Biochemist: The target is the inhibitor I9 domain-containing protein of Porphyromonas crevioricanis: MAKIHPQLEQLLQTNEAKPMSVLLVMKEDSEVSSLGLQSYKTLTPNVISAILSPQEIRELSKKPEILAIEEDSEVEIL

The starting nanobody, numbered sequentially along its chain, is: EVQLVESGGGLVQPGGSLRLSCTTSTSVSSAYVLGWYRQAPGKQRELVASILRAGTLNYADSMKGRFTISRDNARNTVFLEMNNLTTEDTAVYYCNAVRDDSRGNVGSYWGQGTQVTVSS

The predicted pose of the binder on its target:
């Protein structure tokens, strides 16, 4: 299974190097400090929010402690 | 004010199925994370399943293959479909939403819970 959500993968392919807000699902018992992030928000014990560049997102997707990554943007239903 | 109301709990025989519902007073699509947790007597509350804003699913290892979380954005409802229930699944099940509060801070909101009892 791909760690990067298909919607986010599409944005990474068309987006320049601009940082974007993402949600990260971590493996249980993983420490956020091991990721080396400068800033982040904790949402649940294993889900965090961070503003990351496309390069950082792809590097994090390779780490075993990261289970999934998706874009953190509200989608309105009209 | 964010309100969460669970329903669908009850008494069921081992091997049976239940579907829990959680209706929210605010849009489910604006939450960062929606989740189901459970707490059995004398135990700590534990994650069962969660669904993230873009639809990523996360299940506790012990729940794999038996439980399914889903949502209906138009109805502001989150579901937990539970199959092959055992007595070990007896607990109060809580709906949870994590979203920004009116001040822009992260808030975590809980329902009052719905009892699930698995007994022959």
């Amino acid at each position: 299974m791909a760690k990067i959500h298909p919607q986010l993968e599409q944005l990474l392919q068309t987006n320049e190097a601009k940082p974007m807000s993402v949600l990260l699902v971590m493996k249980e018992d993983s420490e956020v400090s091991s990721l080396g992030l400068q800033s982040y928000k904790t949402l649940t014990p294993n889900v965090i929010s961070a503003i990351l560049s496309p390069q950082e997102i792809r590097e994090l997707s390779k780490k075993p402690e990261i289970l999934a990554i998706e874009e953190d943007s509200e989608v309105e239903i009209l | 004010e964010v309100q969460l109301v669970e329903s669908g709990g009850g008494l069921v025989q081992p091997g049976g199925s239940l579907r829990l519902s959680c209706t929210t007073s605010t849009s489910v699509s604006s939450a960062y994370v929606l989740g189901w947790y459970r707490q059995a007597p004398g135990k700590q509350r534990e994650l069962v399943a969660s669904i993230l804003r873009a639809g990523t699913l996360n299940y506790a290892d012990s729940m794999k293959g038996r439980f399914t979380i889903s949502r209906d954005n138009a109805r502001n409802t989150v579901f937990l479909e539970m199959n092959n229930l055992t007595t070990e699944d007896t607990a109060v099940y809580y709906c949870n939403a994590v979203r920004d509060d009116s001040r822009g801070n992260v808030g975590s909101y809980w329902g009052q819970g719905t009892q699930v009892t698995v007994s022959s």

Structural biologist: All structures and binding changes here are computed predictions, not laboratory measurements.

Biochemist: The first step is R53P/A54P, in the binder's CDR2. What happens?

Structural biologist: The modelled interaction gets much weaker. Originally, both backbones hydrogen-bond to target Glu70, Ala54 also bonds to target His5, and Arg53 forms a salt bridge with target Asp72. These bonds vanish and the binder docks differently, with Pro54 against target Asn46 and Leu67. Proline has no backbone NH to donate and restricts loop shape, which probably explains the loss. The starting sequence remains our working design.

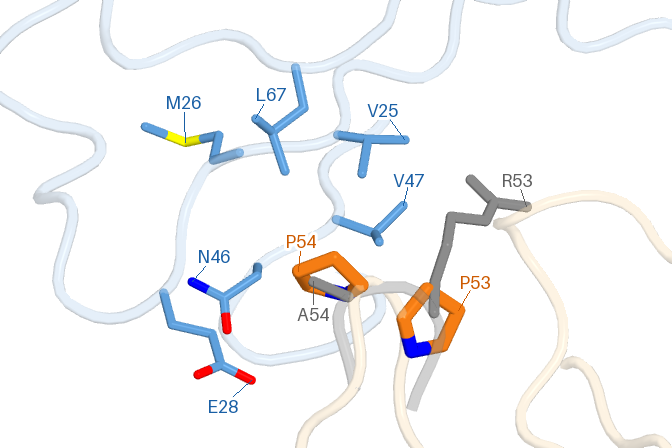
R53P/A54P near target Asn46, Val47 and Leu67, with the old binder laid onto the new pose; old side chains are gray, new ones orange and target residues blue. These views use one predicted model apiece and draw its polar contacts as dashes; only those that persist from model to model count as bonds in the text.

Biochemist: What about L52F in CDR2 with V106D in CDR3?

Structural biologist: Predicted binding is far weaker, with no reliable docking, so neither is kept. Binder Leu52 normally nestles against target Leu23, Val25, Val47 and Glu70, while binder Val106 touches target Lys41 and Leu43. The ring may be too bulky, or aspartate may be unwelcome beside a leucine.

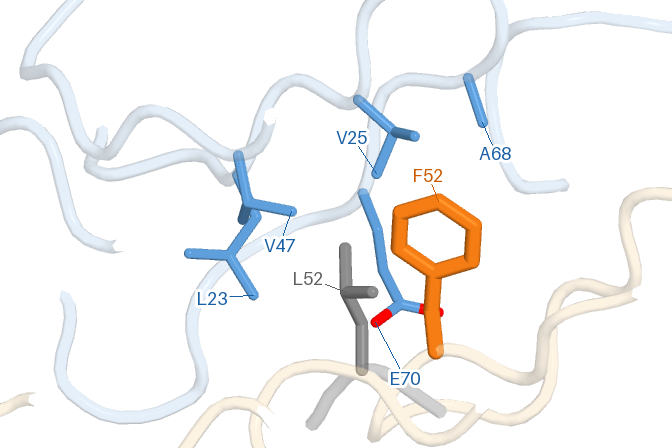
L52F with target Leu23, Val25, Val47 and Glu70.

Biochemist: And S29D/S30G, in CDR1?

Structural biologist: The modelled interaction is essentially unchanged. Both serines only graze target Glu74. Asp29 does likewise and Gly30 makes no lasting contact, so little seems to be at stake. The working design stays.

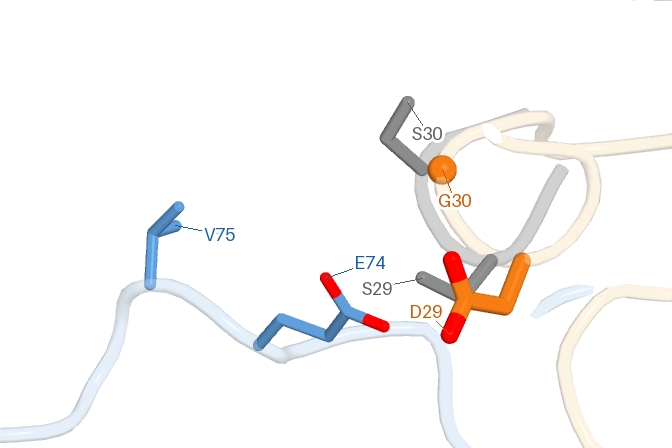
S29D/S30G beside target Glu74 and Val75.

Biochemist: How does S30M/R53Q fare?

Structural biologist: About the same in the prediction, and we leave it behind. Binder Met30 merely brushes target Glu74 and Ile77. Binder Gln53 gives up the salt bridge to target Asp72, but hydrogen-bonds to target Glu74 and keeps the backbone bond to Glu70. That suggests the salt bridge is replaceable.

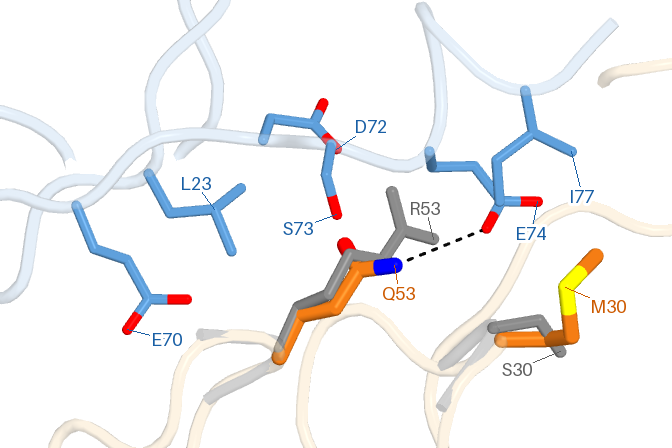
S30M/R53Q with target Glu70, Asp72, Glu74 and Ile77.

Biochemist: Suppose we make R53K/A54R.

Structural biologist: The modelled interaction gets stronger, and this becomes the working design. The backbone bonds to target His5 and Glu70 survive, and binder Lys53 pairs with target Glu74. Binder Arg54 reaches further than alanine, adding a salt bridge to target Glu71 and a hydrogen bond to its backbone. Long, positive side chains plausibly suit this acidic stretch, though the credit cannot be divided.

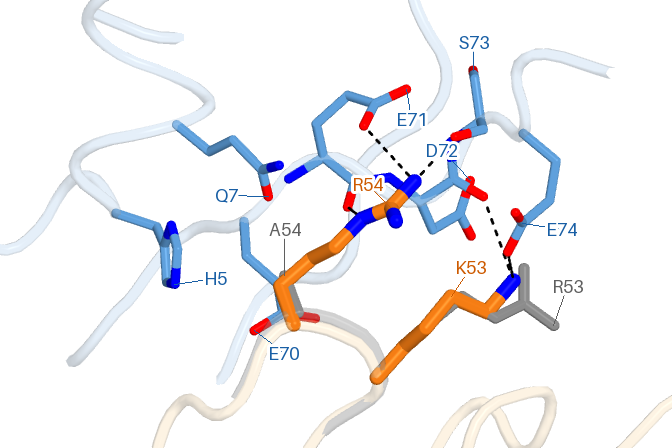
R53K/A54R with target His5, Glu70, Glu71 and Glu74.

Biochemist: On that background, what does L34A/N58Y do?

Structural biologist: It strengthens the predicted interaction, so both mutations are carried forward. Binder residue 34, in CDR1, has no consistent target contact either way. In CDR2, Asn58 rested on target Val25 alone, whereas Tyr58 also covers Leu67 and Glu28 and hydrogen-bonds to the latter. Binder Val33 loses touch with target Leu43. The ring and its hydroxyl are the likelier source of the gain, but Ala34 could act indirectly.

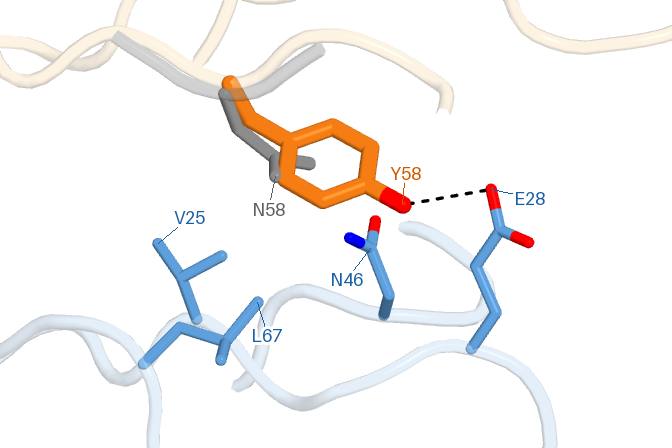
N58Y with target Val25, Glu28, Asn46 and Leu67.

Biochemist: Next is Y58H, with V98L in CDR3.

Structural biologist: The modelled interaction weakens, and we keep the working design. Binder His58 touches target Val25 and Asn46 but loses Leu67 and the bond to Glu28, perhaps because it is shorter than tyrosine. Binder Leu98 retains valine's contact with target Leu43 and adds Thr44, yet the pair is a net loss.

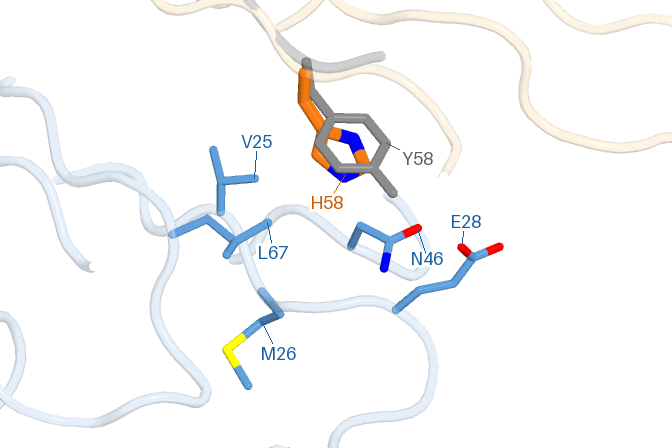
Y58H with target Val25, Glu28, Asn46 and Leu67.

Biochemist: What comes of S30Q in CDR1 and R103Y in CDR3?

Structural biologist: Predicted binding holds level. Neither binder position engages the target consistently, before or after, which fits the lack of effect. Neither mutation is adopted.

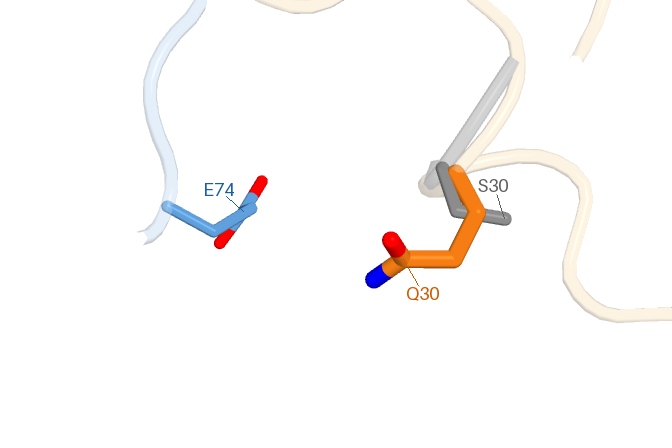
S30Q near target Glu74.

Biochemist: And T56R in CDR2, together with V98Y?

Structural biologist: That pair makes the modelled interaction much weaker and is dropped. Binder Thr56 holds target Glu70 through both backbone and side chain. Arg56 forms salt bridges with target Glu70 and Glu71 and bonds to His5 and Gln7, but the backbone bond is gone and the binder shifts, pulling its Leu52 off target Val47. Binder Tyr98 still lies on target Leu43. Either larger residue could cause the shift, and the new salt bridges evidently do not compensate.

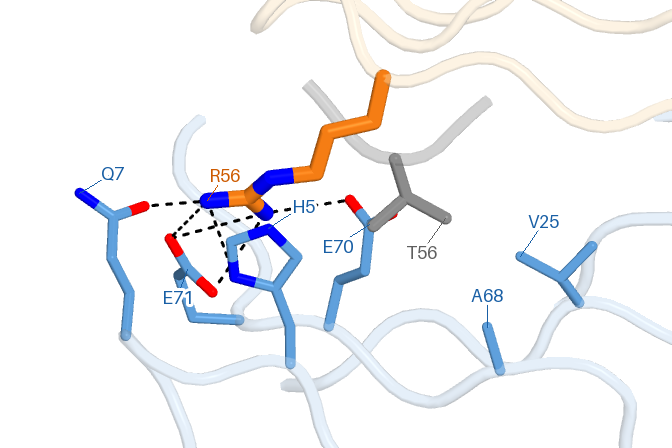
T56R with target His5, Gln7, Glu70 and Glu71.

Biochemist: What about Y32R in CDR1 with D100R in CDR3?

Structural biologist: The predicted interaction gets stronger, giving a new working design. Binder Tyr32 lay against target Leu23, Leu43 and Asp72. Arg32 keeps Leu43, hydrogen-bonds to Ser49 and forms a salt bridge with Asp72. Binder Asp100 had no stable partner, whereas Arg100 pairs with target Glu74. Elsewhere, binder Ser29 gains a bond to target Glu76, while binder Lys53 trades a salt bridge with target Asp72 for a bond to the Ser73 backbone, and binder Arg54 loosens its hold on target Glu71. Better charge matching with this acidic loop probably underlies the gain.

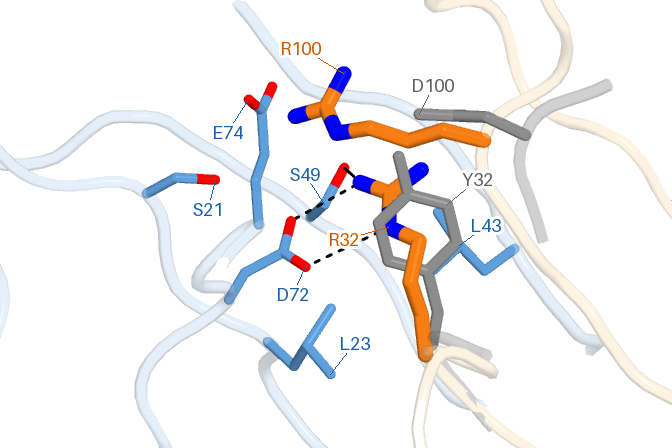
Y32R/D100R with target Leu43, Ser49, Asp72 and Glu74.

Biochemist: From there, how does R32K/L52E do?

Structural biologist: Far weaker in the model, so it is set aside. Binder Glu52 abandons leucine's hydrophobic contacts, bonding to target His5 and sitting near the like-charged Glu70. Binder Lys32 lacks arginine's bond to target Ser49 and its salt bridge to Asp72. The pose moves, and binder Lys53 loses its backbone bond to target Glu70. Repulsion at position 52 is a plausible cause, although lysine may contribute.

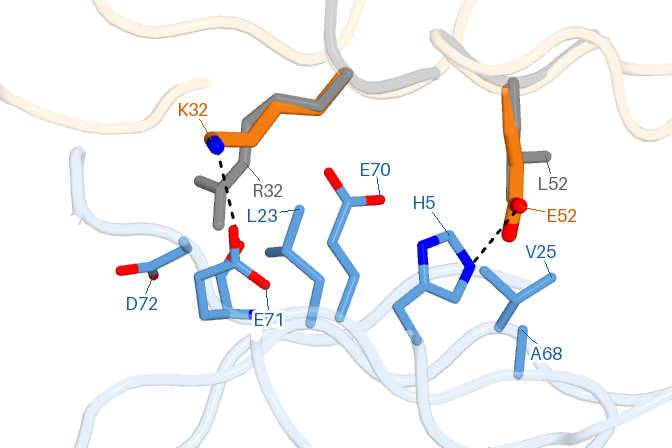
R32K/L52E near target His5, Leu23, Glu70 and Asp72, with the old binder laid onto the new pose.

Biochemist: And V33E in CDR1, with L52K?

Structural biologist: Again the modelled interaction is much weaker, this time without a trustworthy pose, and both are discarded. Binder Val33 rests on target Thr44 and Val47, adjoining the patch under binder Leu52. Charges on this largely nonpolar surface would have to shed water with little in return, which may be the trouble.

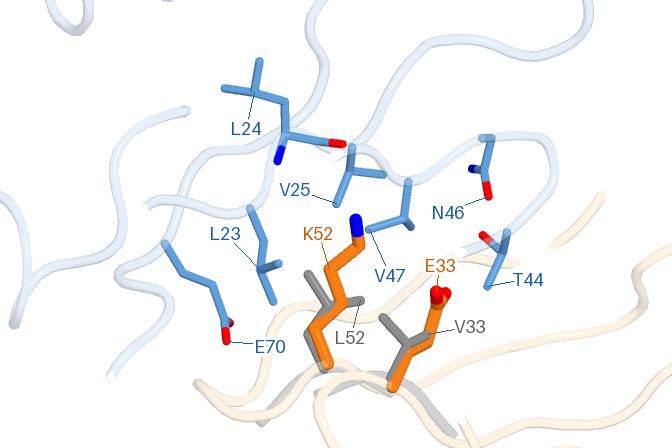
V33E/L52K near target Leu23, Val25, Thr44 and Val47, with the variant laid onto the earlier design's pose.

Biochemist: What does R54T/R100Y bring?

Structural biologist: A large drop in predicted binding, so the arginines stay. In the working design, binder Arg54 spans target His5, Gln7, Glu70, Glu71 and Ile77. Thr54 reaches only His5 and Glu70. Binder Tyr100 bonds to target Ser49 and Asp72 instead of pairing with Glu74, and binder Arg32 loses its own bond to Ser49. Removing positive charge from an acidic surface is the likely cost.

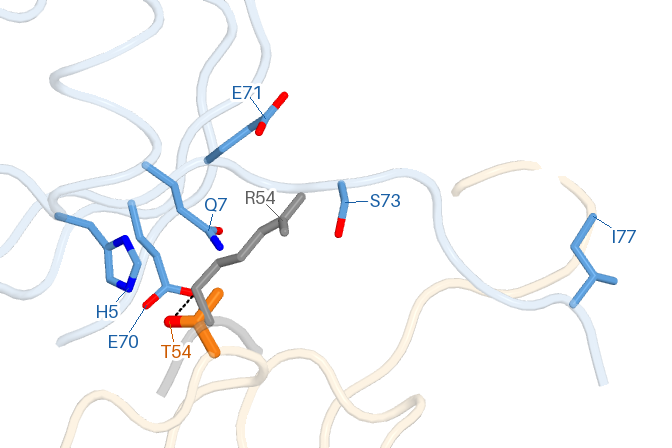
R54T with target His5, Gln7, Glu70, Glu71 and Ile77.

Biochemist: Then take R32G/R54F.

Structural biologist: The modelled interaction weakens sharply, and the working design stands. Binder Gly32 only skims target Leu23, forfeiting arginine's contacts with Leu43, Ser49 and Asp72. Binder Phe54 keeps the backbone bonds and packs broadly, but cannot hydrogen-bond to target Gln7 or form the Glu71 salt bridge. Packing alone seems a poor substitute, though the glycine could account for much of the loss.

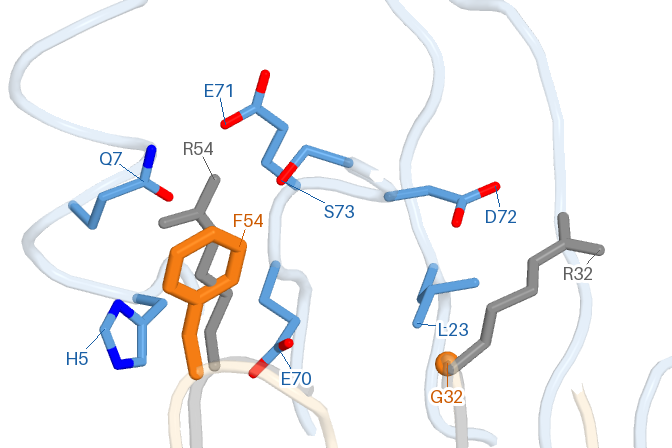
R32G/R54F with target His5, Gln7, Glu70, Glu71 and Asp72.

Biochemist: How about S29T/K53L?

Structural biologist: Predicted binding gets weaker, and neither is retained. Binder Thr29 loses serine's bond to target Glu76. Binder Leu53 keeps its backbone bond to target Glu70 and rests on Ser73 and Glu74, but lacks the amino group with which lysine can bond to the backbone of Ser73 and Val75. Since glutamine was tolerated earlier, a polar tip may be what position 53 needs.

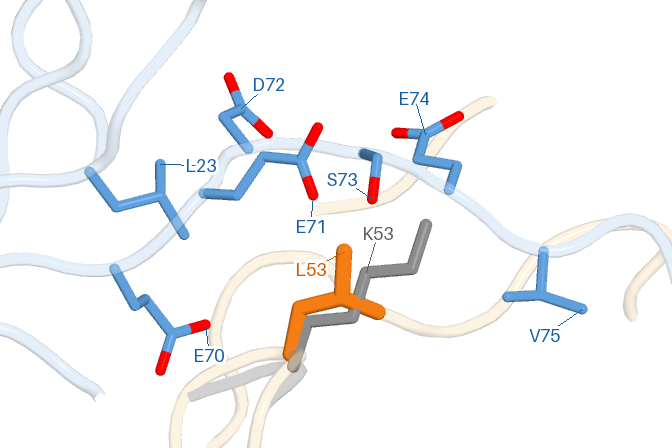
K53L with target Glu70, Ser73, Glu74 and Val75.

Biochemist: What happens with R54N/R100K?

Structural biologist: The modelled interaction becomes far weaker, so we pass over it. Binder Asn54 loses all of arginine's regular contacts, backbone bonds included. Binder Lys100 leaves target Glu74 for Asp72 and the Ser73 backbone. The pose shifts, taking binder Arg32 off target Leu43 and Ser49. Keeping a positive charge at 100 is not enough to rescue this pair.

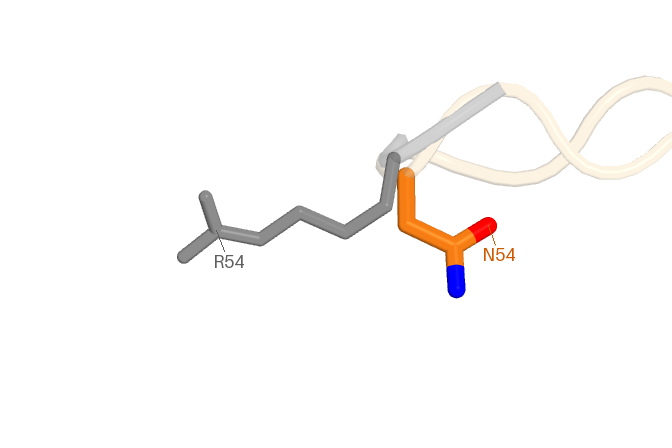
R54N, with the old binder laid onto the new pose and no target residue close enough to be drawn.

Biochemist: And L52Y/Y58N?

Structural biologist: Much weaker in the prediction, with no dependable pose, so it too is dropped. Position 58 gives up the tyrosine that covered target Val25, Asn46 and Leu67 and bonded to Glu28. The starting design docked with Asn58, however, so suspicion falls on binder Tyr52, whose ring may not fit where leucine meets target Leu23, Val25 and Val47.

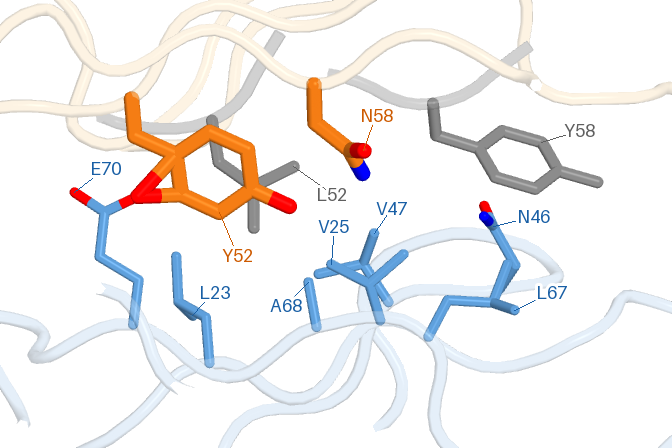
L52Y/Y58N with target Leu23, Val25, Val47 and Leu67.

Biochemist: Which design comes out best overall?

Structural biologist: The one carrying Y32R/L34A/R53K/A54R/N58Y/D100R. Its modelled interaction is far stronger than the starting design's, and its interface is predicted with confidence. Its sequence is: EVQLVESGGGLVQPGGSLRLSCTTSTSVSSARVAGWYRQAPGKQRELVASILKRGTLYYADSMKGRFTISRDNARNTVFLEMNNLTTEDTAVYYCNAVRRDSRGNVGSYWGQGTQVTVSS

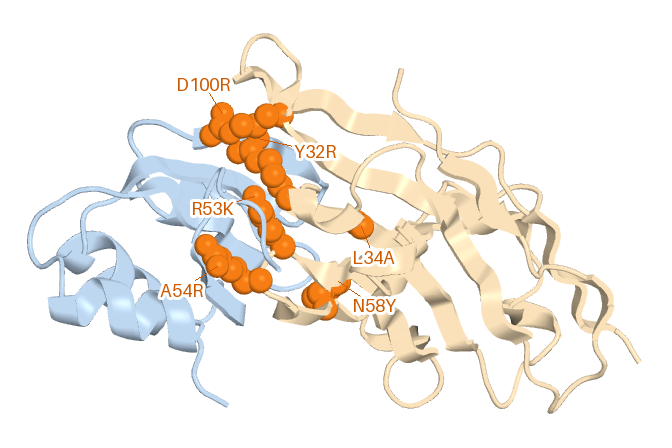
The final complex, with the target pale blue, the binder pale orange and side chains that differ from the start as orange spheres.

Biochemist: So what does this target want from a binder?

Structural biologist: The predictions favor a snug hydrophobic center with positive charge beside it. Binder Leu52 and Val33 cover the patch around target Leu23, Val25 and Val47, and binder Tyr58 extends the cover to target Leu67 while bonding to Glu28. Binder positions 53, 54 and 56 grip target Glu70 through their backbones, helped by the small hydroxyl side chain of Thr56. Arginines at binder positions 32, 54 and 100 meet target Asp72, Glu71 and Glu74, respectively, with a long polar residue such as lysine at 53. Binder positions 30 and 103 appear tolerant.

Because mutations came in pairs, individual assignments remain inferences. Still, the predictions argue against prolines at 53 and 54, aromatic or charged residues at 52, replacing the arginines on the acidic face, and enlarging 56 and 98 together. Positive charge seems to pay only where it leaves the hydrophobic packing and the backbone grip on target Glu70 intact.